Designing a minibinder against a DUF4286 family protein

The binder covers a surface where a helical stretch of the target lies beside its strands, offering hydrophobic side chains amid charged ones. The target is a DUF4286 family protein from the Bacteroidota/Chlorobiota group, possibly a single domain of it. All structures and outcomes here come from computer prediction, and real binding may differ.

Target sequence: MTIYEVTINIQQDAATEYEAWLREHIGQMLQLQGFLSATWTTAEEAEGGTVTHCVHYFLRDRDALQHYFLHHAEAMRQEGVRLFGGKFTATRRVLNVKEQW

Starting binder, 87 residues: NFSKEEMWEEIKRRAKEIIKDYGVKEKEAEEILRILEELFFSSEFENPSEGSVSALVNAAEAFIANPDGYSEDYFRDIIKKYLSSNQ

Here is the predicted structure of the unmutated complex.
């Protein structure tokens, strides 16, 4: 099982609109081949003028994630940039589940 | 019509954004960009299309997200697979 982690810091003045968009966006991601589930979290932040969202997408395996990168990732990435470009930053990681208790 | 050099500048720009998104260290980033340049200017891309630019960028993200190594052979295999699926 592979986790695709996306961490977003969004400016406060766009935070409500971004949250509504992100909810719908996660639903669209989960319709894609190989996406099994998602966990959406927010950080408990000290004051800093941003809101942090972290989404863990659970995929069957690395091949499913590679398929996403080859066929869907550019379109899905550009959707957020089109709507919220200049108001957020993003970082990404790929995590491999070693064990789950 | 964009020149091959102009297409390369666009590929490089988009690849650098992905490198930043994944927090790739400078030495690894330089190696990735070198491999992309070698592939783009290889005989396999003598007559690149707009689709070739997108294919190379998408392959770069798949490669960056896969830490098994930044081998040129792996890059070439991904690109060939993607180009075949877009014909």
């Amino acid at each position: 099982m592979t986790i695709y982690e996306v961490t977003i810091n969004i400016q406060q003045d766009a935070a409500t609109e971004y949250e509504a968009w992100l909810r719908e966006h996660i639903g669209q991601m989960l319709q894609l081949q190989g996406f099994l589930s998602a966990t959406w979290t927010t950080a408990e932040e000290a004051e800093g003028g941003t809101v942090t969202h972290c989404v863990h997408y659970f995929l069957r395996d690395r091949d499913a994630l590679q398929h996403y990168f080859l066929h869907h990732a550019e379109a899905m990435r550009q959707e957020g940039v089109r709507l919220f470009g200049g108001k957020f930053t993003a970082t990404r990681r790929v995590l491999n589940v070693k064990e789950q208790w | 019509n964009f020149s091959k050099e102009e297409m390369w500048e666009e590929i490089k720009r988009r690849a650098k954004e992905i490198i930043k998104d994944y927090g790739v260290k400078e030495k690894e980033a330089e190696e990735i960009l070198r491999i992309l340049e070698e592939l783009f200017f290889s005989s396999e891309f003598e007559n690149p299309s707009e689709g070739s630019v997108s294919a190379l960028v998408n392959a770069a993200e798949a490669f960056i997200a896969n830490p098994d190594g930044y081998s040129e052979d792996y890059f070439r295999d991904i690109i060939k697979k993607y180009l075949s699926s877009n014909q």

At the start, the binder's first helix reaches target E74, R77 and the strand residue R92, while its third and fourth helices rest against target F69 and L70. Each candidate makes its replacements in the binder and is compared with the best design so far.

1. What does Y82→R do in the binder's fourth helix? Prediction: It is helpful and is carried forward. The tyrosine rests against target L70, whereas the long, flexible arginine hydrogen-bonds to that residue's backbone. Binder D21 also gains contact with target A90, and binder V57 and N58 with target E74, although binder A62 leaves target F69. The gain may come from this wider settling as well as the new bond.

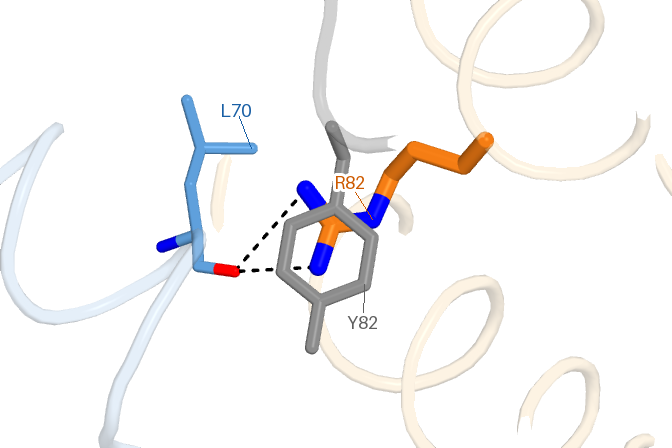
Y82→R near target L70, with the old binder overlaid on the new pose, the old side chain gray, the new one orange and target residues blue. These views use one predicted model apiece and draw its polar contacts as dashes; only those that persist from model to model count as bonds in the text.

2. How does S54→A fare in the third helix? Prediction: The candidate binds worse and is set aside. The serine hydrogen-bonds to target E74, which alanine's methyl group cannot do. The binder adopts a different pose, with A54 against target Q31, so the hydroxyl may help position this version of the design.

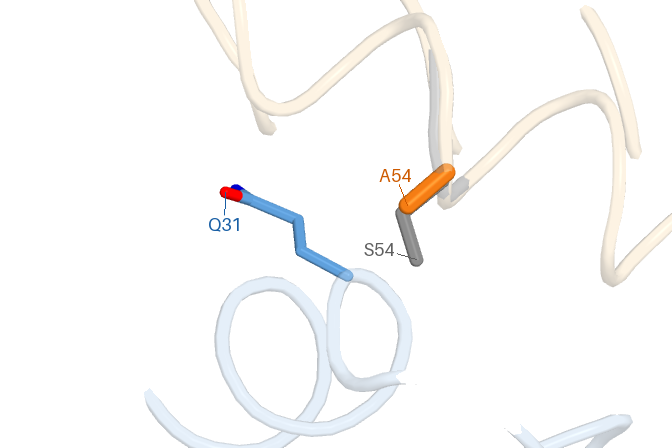
S54→A near target Q31, with the old binder overlaid on the new pose.

3. What about Y22→F in the first helix with G69→Y in a loop? Prediction: Together they are harmful, and neither is kept. Binder F22 retains the contact with target R92 and adds target F69. The loop glycine only grazes target R62, while the tyrosine lies against it and hydrogen-bonds to target D63. However, binder D21, V57 and N58 lose contact with target A90, E74 and F69 respectively, which may outweigh the gains.

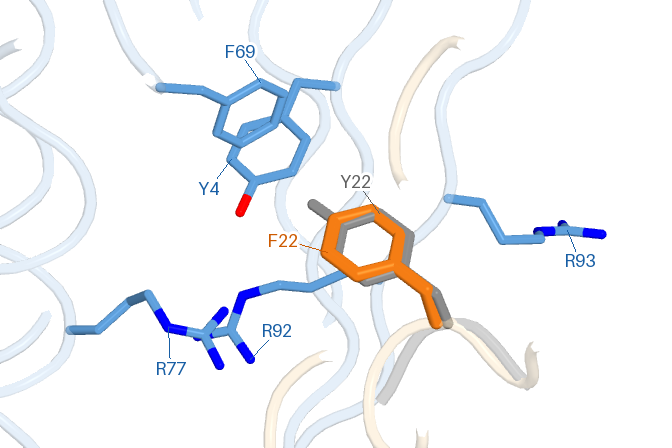
Y22→F among target Y4, F69, R77, R92 and R93.

4. What follows from D21→Y in the first helix and Y74→S in the fourth? Prediction: Binding is far worse, with no reliable placement on the target. Binder D21 touches target A90 and holds target R92 through a salt bridge and a backbone-to-backbone hydrogen bond, while binder Y74 just brushes target Q66. Losing the acid is a plausible cause, though the two replacements cannot be separated.

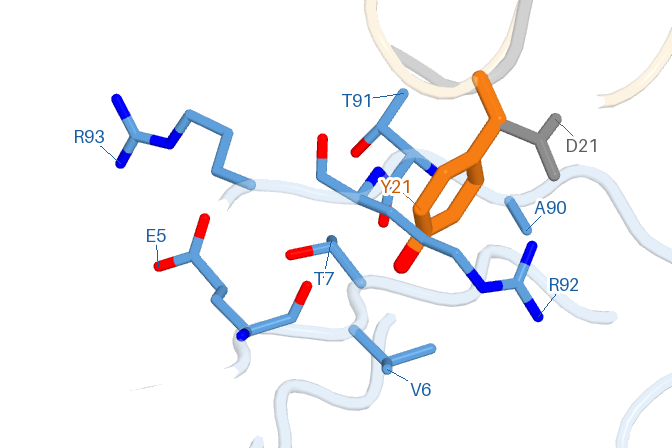
D21→Y near target A90, T91 and R92, with the candidate overlaid on the earlier pose.

5. How does the binder respond to R14→Y in the first helix and Y70→L in the loop? Prediction: The pair is very harmful and leaves the pose uncertain. Binder R14 forms a salt bridge with target E74 and leans on target Q78, and binder Y70 meets target Q66. Tyrosine cannot supply the positive charge, and leucine lacks the flat ring, so either could contribute.

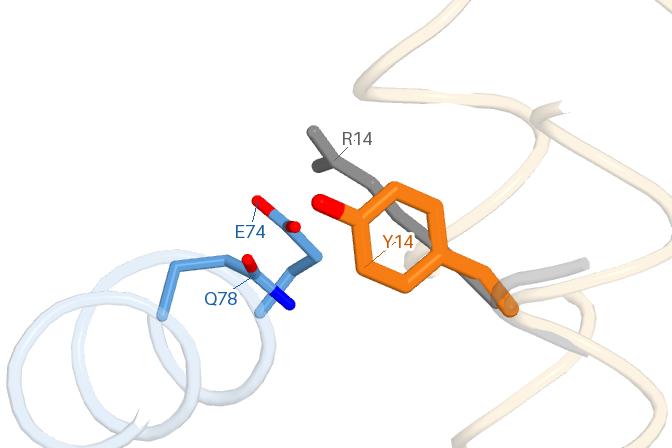
R14→Y near target E74 and Q78, with the candidate overlaid on the earlier pose.

6. What happens with D21→G and R82→F? Prediction: This candidate binds far worse and finds no dependable pose. Glycine removes the charge facing target R92 and tends to loosen a helix. Phenylalanine's side chain cannot hydrogen-bond to the backbone of target L70 as arginine's does. Both losses may matter.

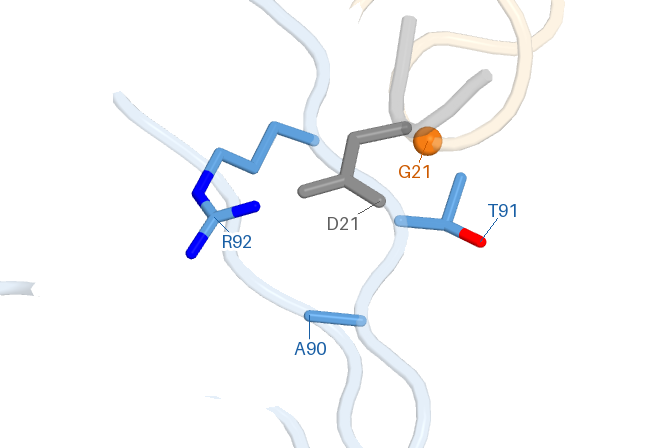
D21→G near target A90, T91 and R92.

7. What is the effect of R14→K with N58→M in the third helix? Prediction: It is strongly harmful, and the binder's position becomes unclear. Lysine keeps the charge facing target E74 but has a shorter reach and fewer hydrogen-bond donors. Binder N58 nestles against target F69, L70 and E74 and hydrogen-bonds to the E74 backbone. Methionine lacks its compact polar amide and may suit that spot poorly, although it is not tested alone.

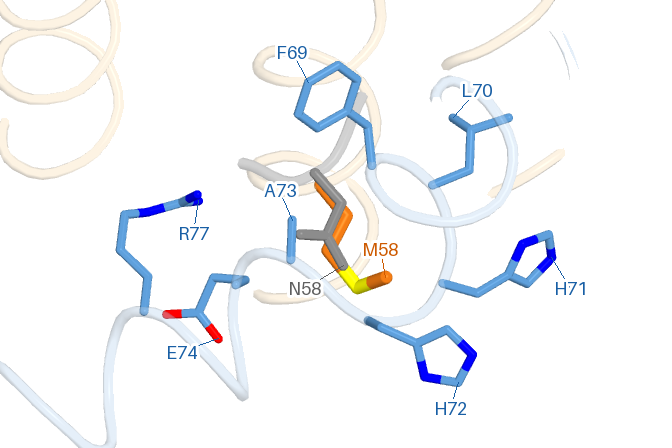
N58→M near target F69, L70, E74 and R77, with the candidate overlaid on the earlier pose.

8. Where do I18→V in the first helix and N66→D in the loop lead? Prediction: The candidate binds far better, and both are carried forward. The contacts do not explain why. Binder position 18 only skims target R77 before and after, and D66 has slight contact with target R62 where the asparagine rests against it and forms a hydrogen bond. A negative charge near that arginine could help, as could the smaller valine's fit within the binder.

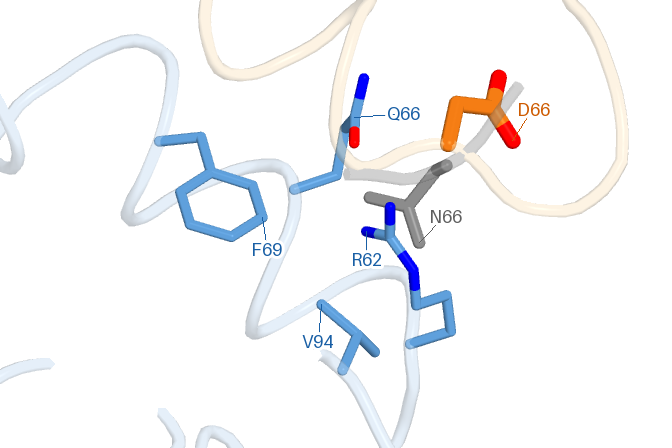
N66→D near target R62, Q66, F69 and V94.

9. What comes of D21→A with R82→T? Prediction: Binding is much worse, with no trustworthy pose. Alanine suits a helix but cannot form a salt bridge with target R92, and threonine is probably too short to reach the backbone of target L70. Again, these two positions change together, so the blame cannot be divided.

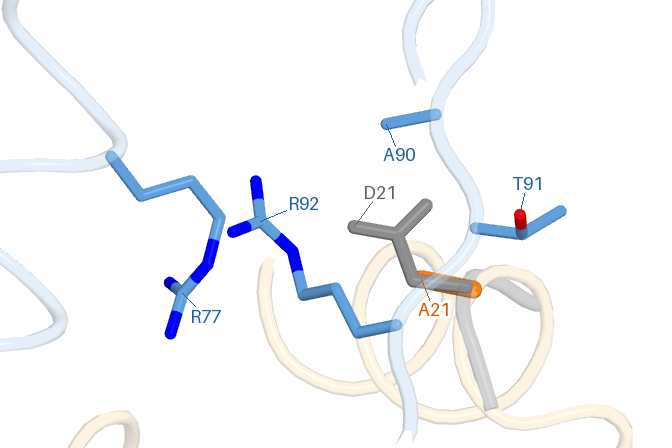
D21→A near target R77, A90, T91 and R92, with the candidate overlaid on the earlier pose.

10. What does Y22→F do alone? Prediction: It is harmful, so tyrosine stays. The ring still meets target R92 and adds target F69, but binder N58 loses a hydrogen bond to the backbone of target L70. Removing the hydroxyl may shift the binder enough to cost more than the added contact returns.

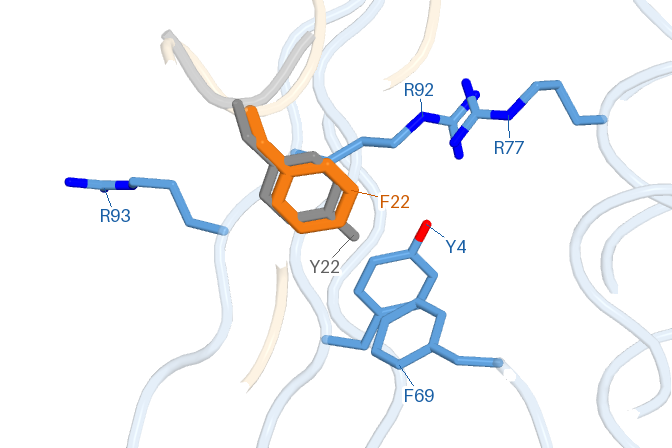
Y22→F among target Y4, F69, R77, R92 and R93.

11. How about I19→A in the first helix? Prediction: The binder fares far worse and cannot be placed with confidence. I19 has no lasting contact with the target, so the interface offers no direct explanation. Its hydrophobic bulk may support the binder's own fold and hold neighboring D21 and Y22 in place.

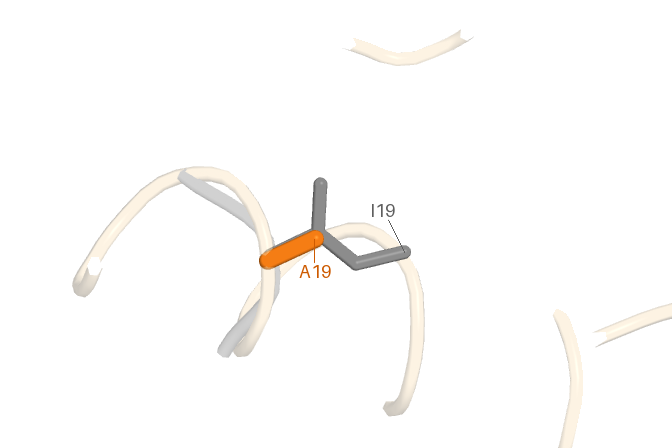
I19→A, with no target residue close enough to be drawn.

12. What does A62→P do in the third helix? Prediction: It is very harmful, leaving no well-defined pose. Binder A62 sits against target L70. Proline lacks the backbone NH that a helix uses for hydrogen bonding, so it probably distorts the segment carrying binder N58, E61 and A65 across the target's hydrophobic patch.

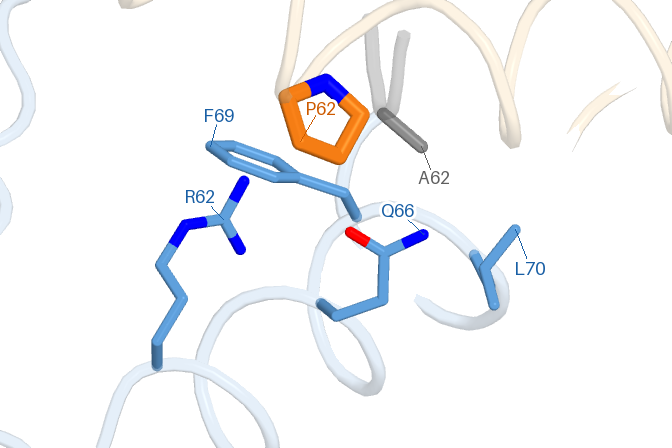
A62→P near target R62, Q66, F69 and L70.

13. How do G69→Y and Y70→M fare together in the loop? Prediction: The candidate binds better, and both are kept. Neither old residue touches the target steadily at this stage. Binder Y69 lays its ring against target R62 and Q66 and hydrogen-bonds to target D63, while binder M70 lightly touches target Q66 and L70. The tyrosine's contacts are a plausible source of the gain, but G69→Y also appears in candidate 3, which does worse, so its surroundings seem to matter.

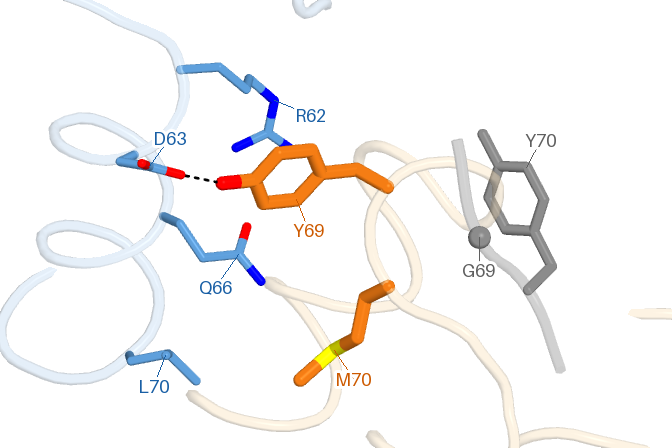
G69→Y and Y70→M near target R62, D63, Q66 and L70.

14. What results from combining Y22→F and S54→A? Prediction: The pair is harmless but brings no gain, and is not kept. F22 again adds target F69, while binder N58 loses that residue and binder D66 loses the salt bridge it now makes with target R62. Serine and alanine at binder position 54 both merely graze target E74, so there is no hydrogen bond to lose, which may explain the contrast with candidate 2.

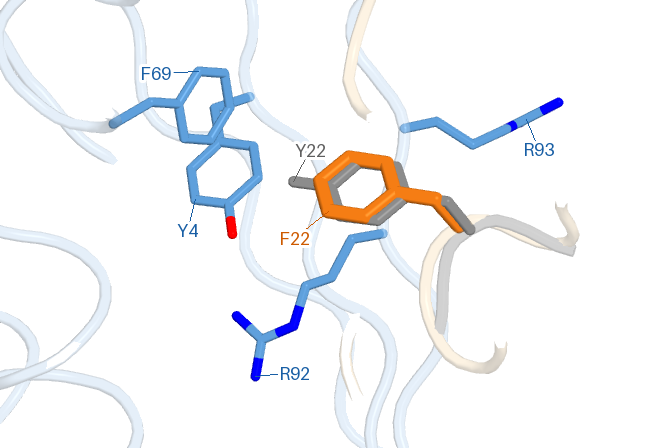
Y22→F among target Y4, F69, R92 and R93.

15. What about D21→E with E30→K in the second helix? Prediction: Binding is far worse. Glutamate keeps the charge, yet the contacts with target A90 and R92 disappear, including the salt bridge and backbone hydrogen bond. Binder N58 also leaves target F69. Aspartate's shorter length appears to matter, though the charge reversal at binder position 30, which has no stable target contact either way, could act indirectly.

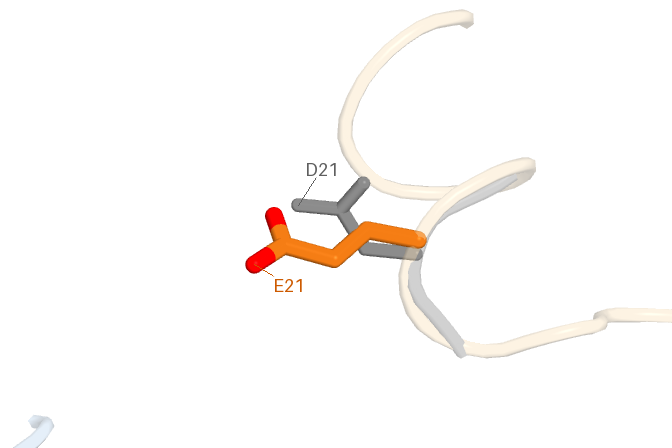
D21→E, with the old binder overlaid on the new pose and no target residue close enough to be drawn.

16. How does Y22→F fare with V53→I in the third helix? Prediction: Binding is about the same, and the best design so far stands. Neither residue at binder position 53 holds a contact with the target. As in candidate 14, F22 gains target F69 while binder N58 loses it and the bridge from binder D66 to target R62 disappears. These changes may roughly cancel.

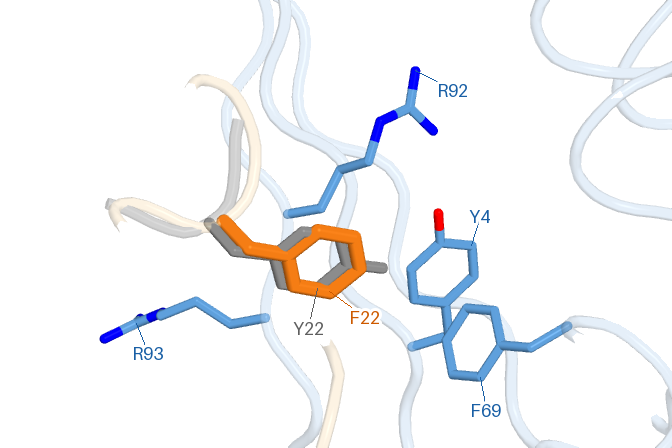
Y22→F among target Y4, F69, R92 and R93.

17. What does D66→Q do in the loop? Prediction: It is severely harmful, and no convincing pose remains. Neutral glutamine cannot keep the salt bridge with target R62. Charge may not be the whole reason, since earlier designs hold a pose with neutral asparagine here, and glutamine's extra length may also fit poorly.

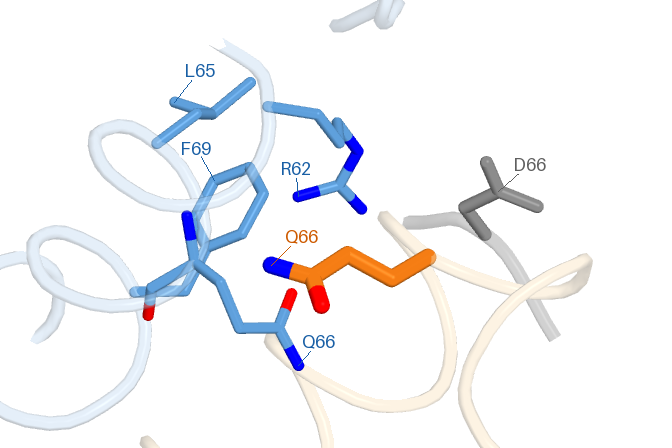
D66→Q near target R62, L65, Q66 and F69, with the candidate overlaid on the earlier pose.

The best design overall is candidate 13, which carries I18→V, N66→D, G69→Y, Y70→M and Y82→R. It is predicted to bind far better than the starting design, and its interface is modelled with confidence.

Final binder: NFSKEEMWEEIKRRAKEVIKDYGVKEKEAEEILRILEELFFSSEFENPSEGSVSALVNAAEAFIADPDYMSEDYFRDIIKKRLSSNQ

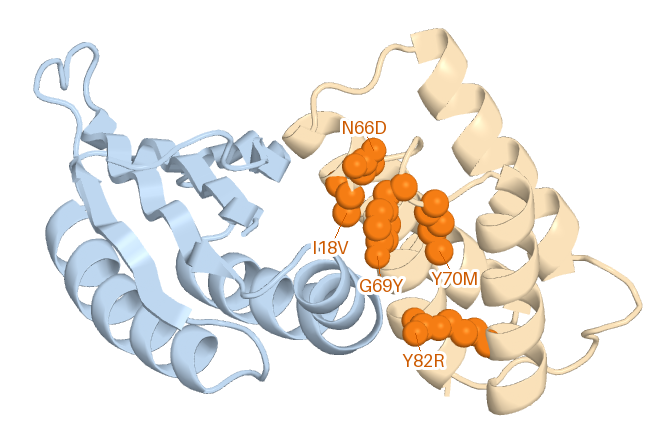
The whole final complex, with the target pale blue, the binder pale orange and side chains that differ from the start shown as orange spheres.

The predictions favor a binder that covers target F69 and L70 closely, here with N58, E61, A62, A65 and I78, and matches the surrounding charges. That means binder R14 facing target E74, E61 facing target R77, and short acids at binder positions 21 and 66 facing target R92 and R62. The favored design also hydrogen-bonds to the target's backbone at R92, E74 and L70 through binder D21, N58 and R82, and sets the tyrosines at binder positions 22 and 69 against target R92 and R62.

The predictions argue against proline at binder position 62, alanine at 19 and glutamine at 66. Replacing binder R14, D21, N58 or R82 also looks risky, although that evidence comes from paired replacements. Phenylalanine at binder position 22 brings no predicted gain despite its extra contact, a sign that each new contact should be weighed against what the rest of the interface loses.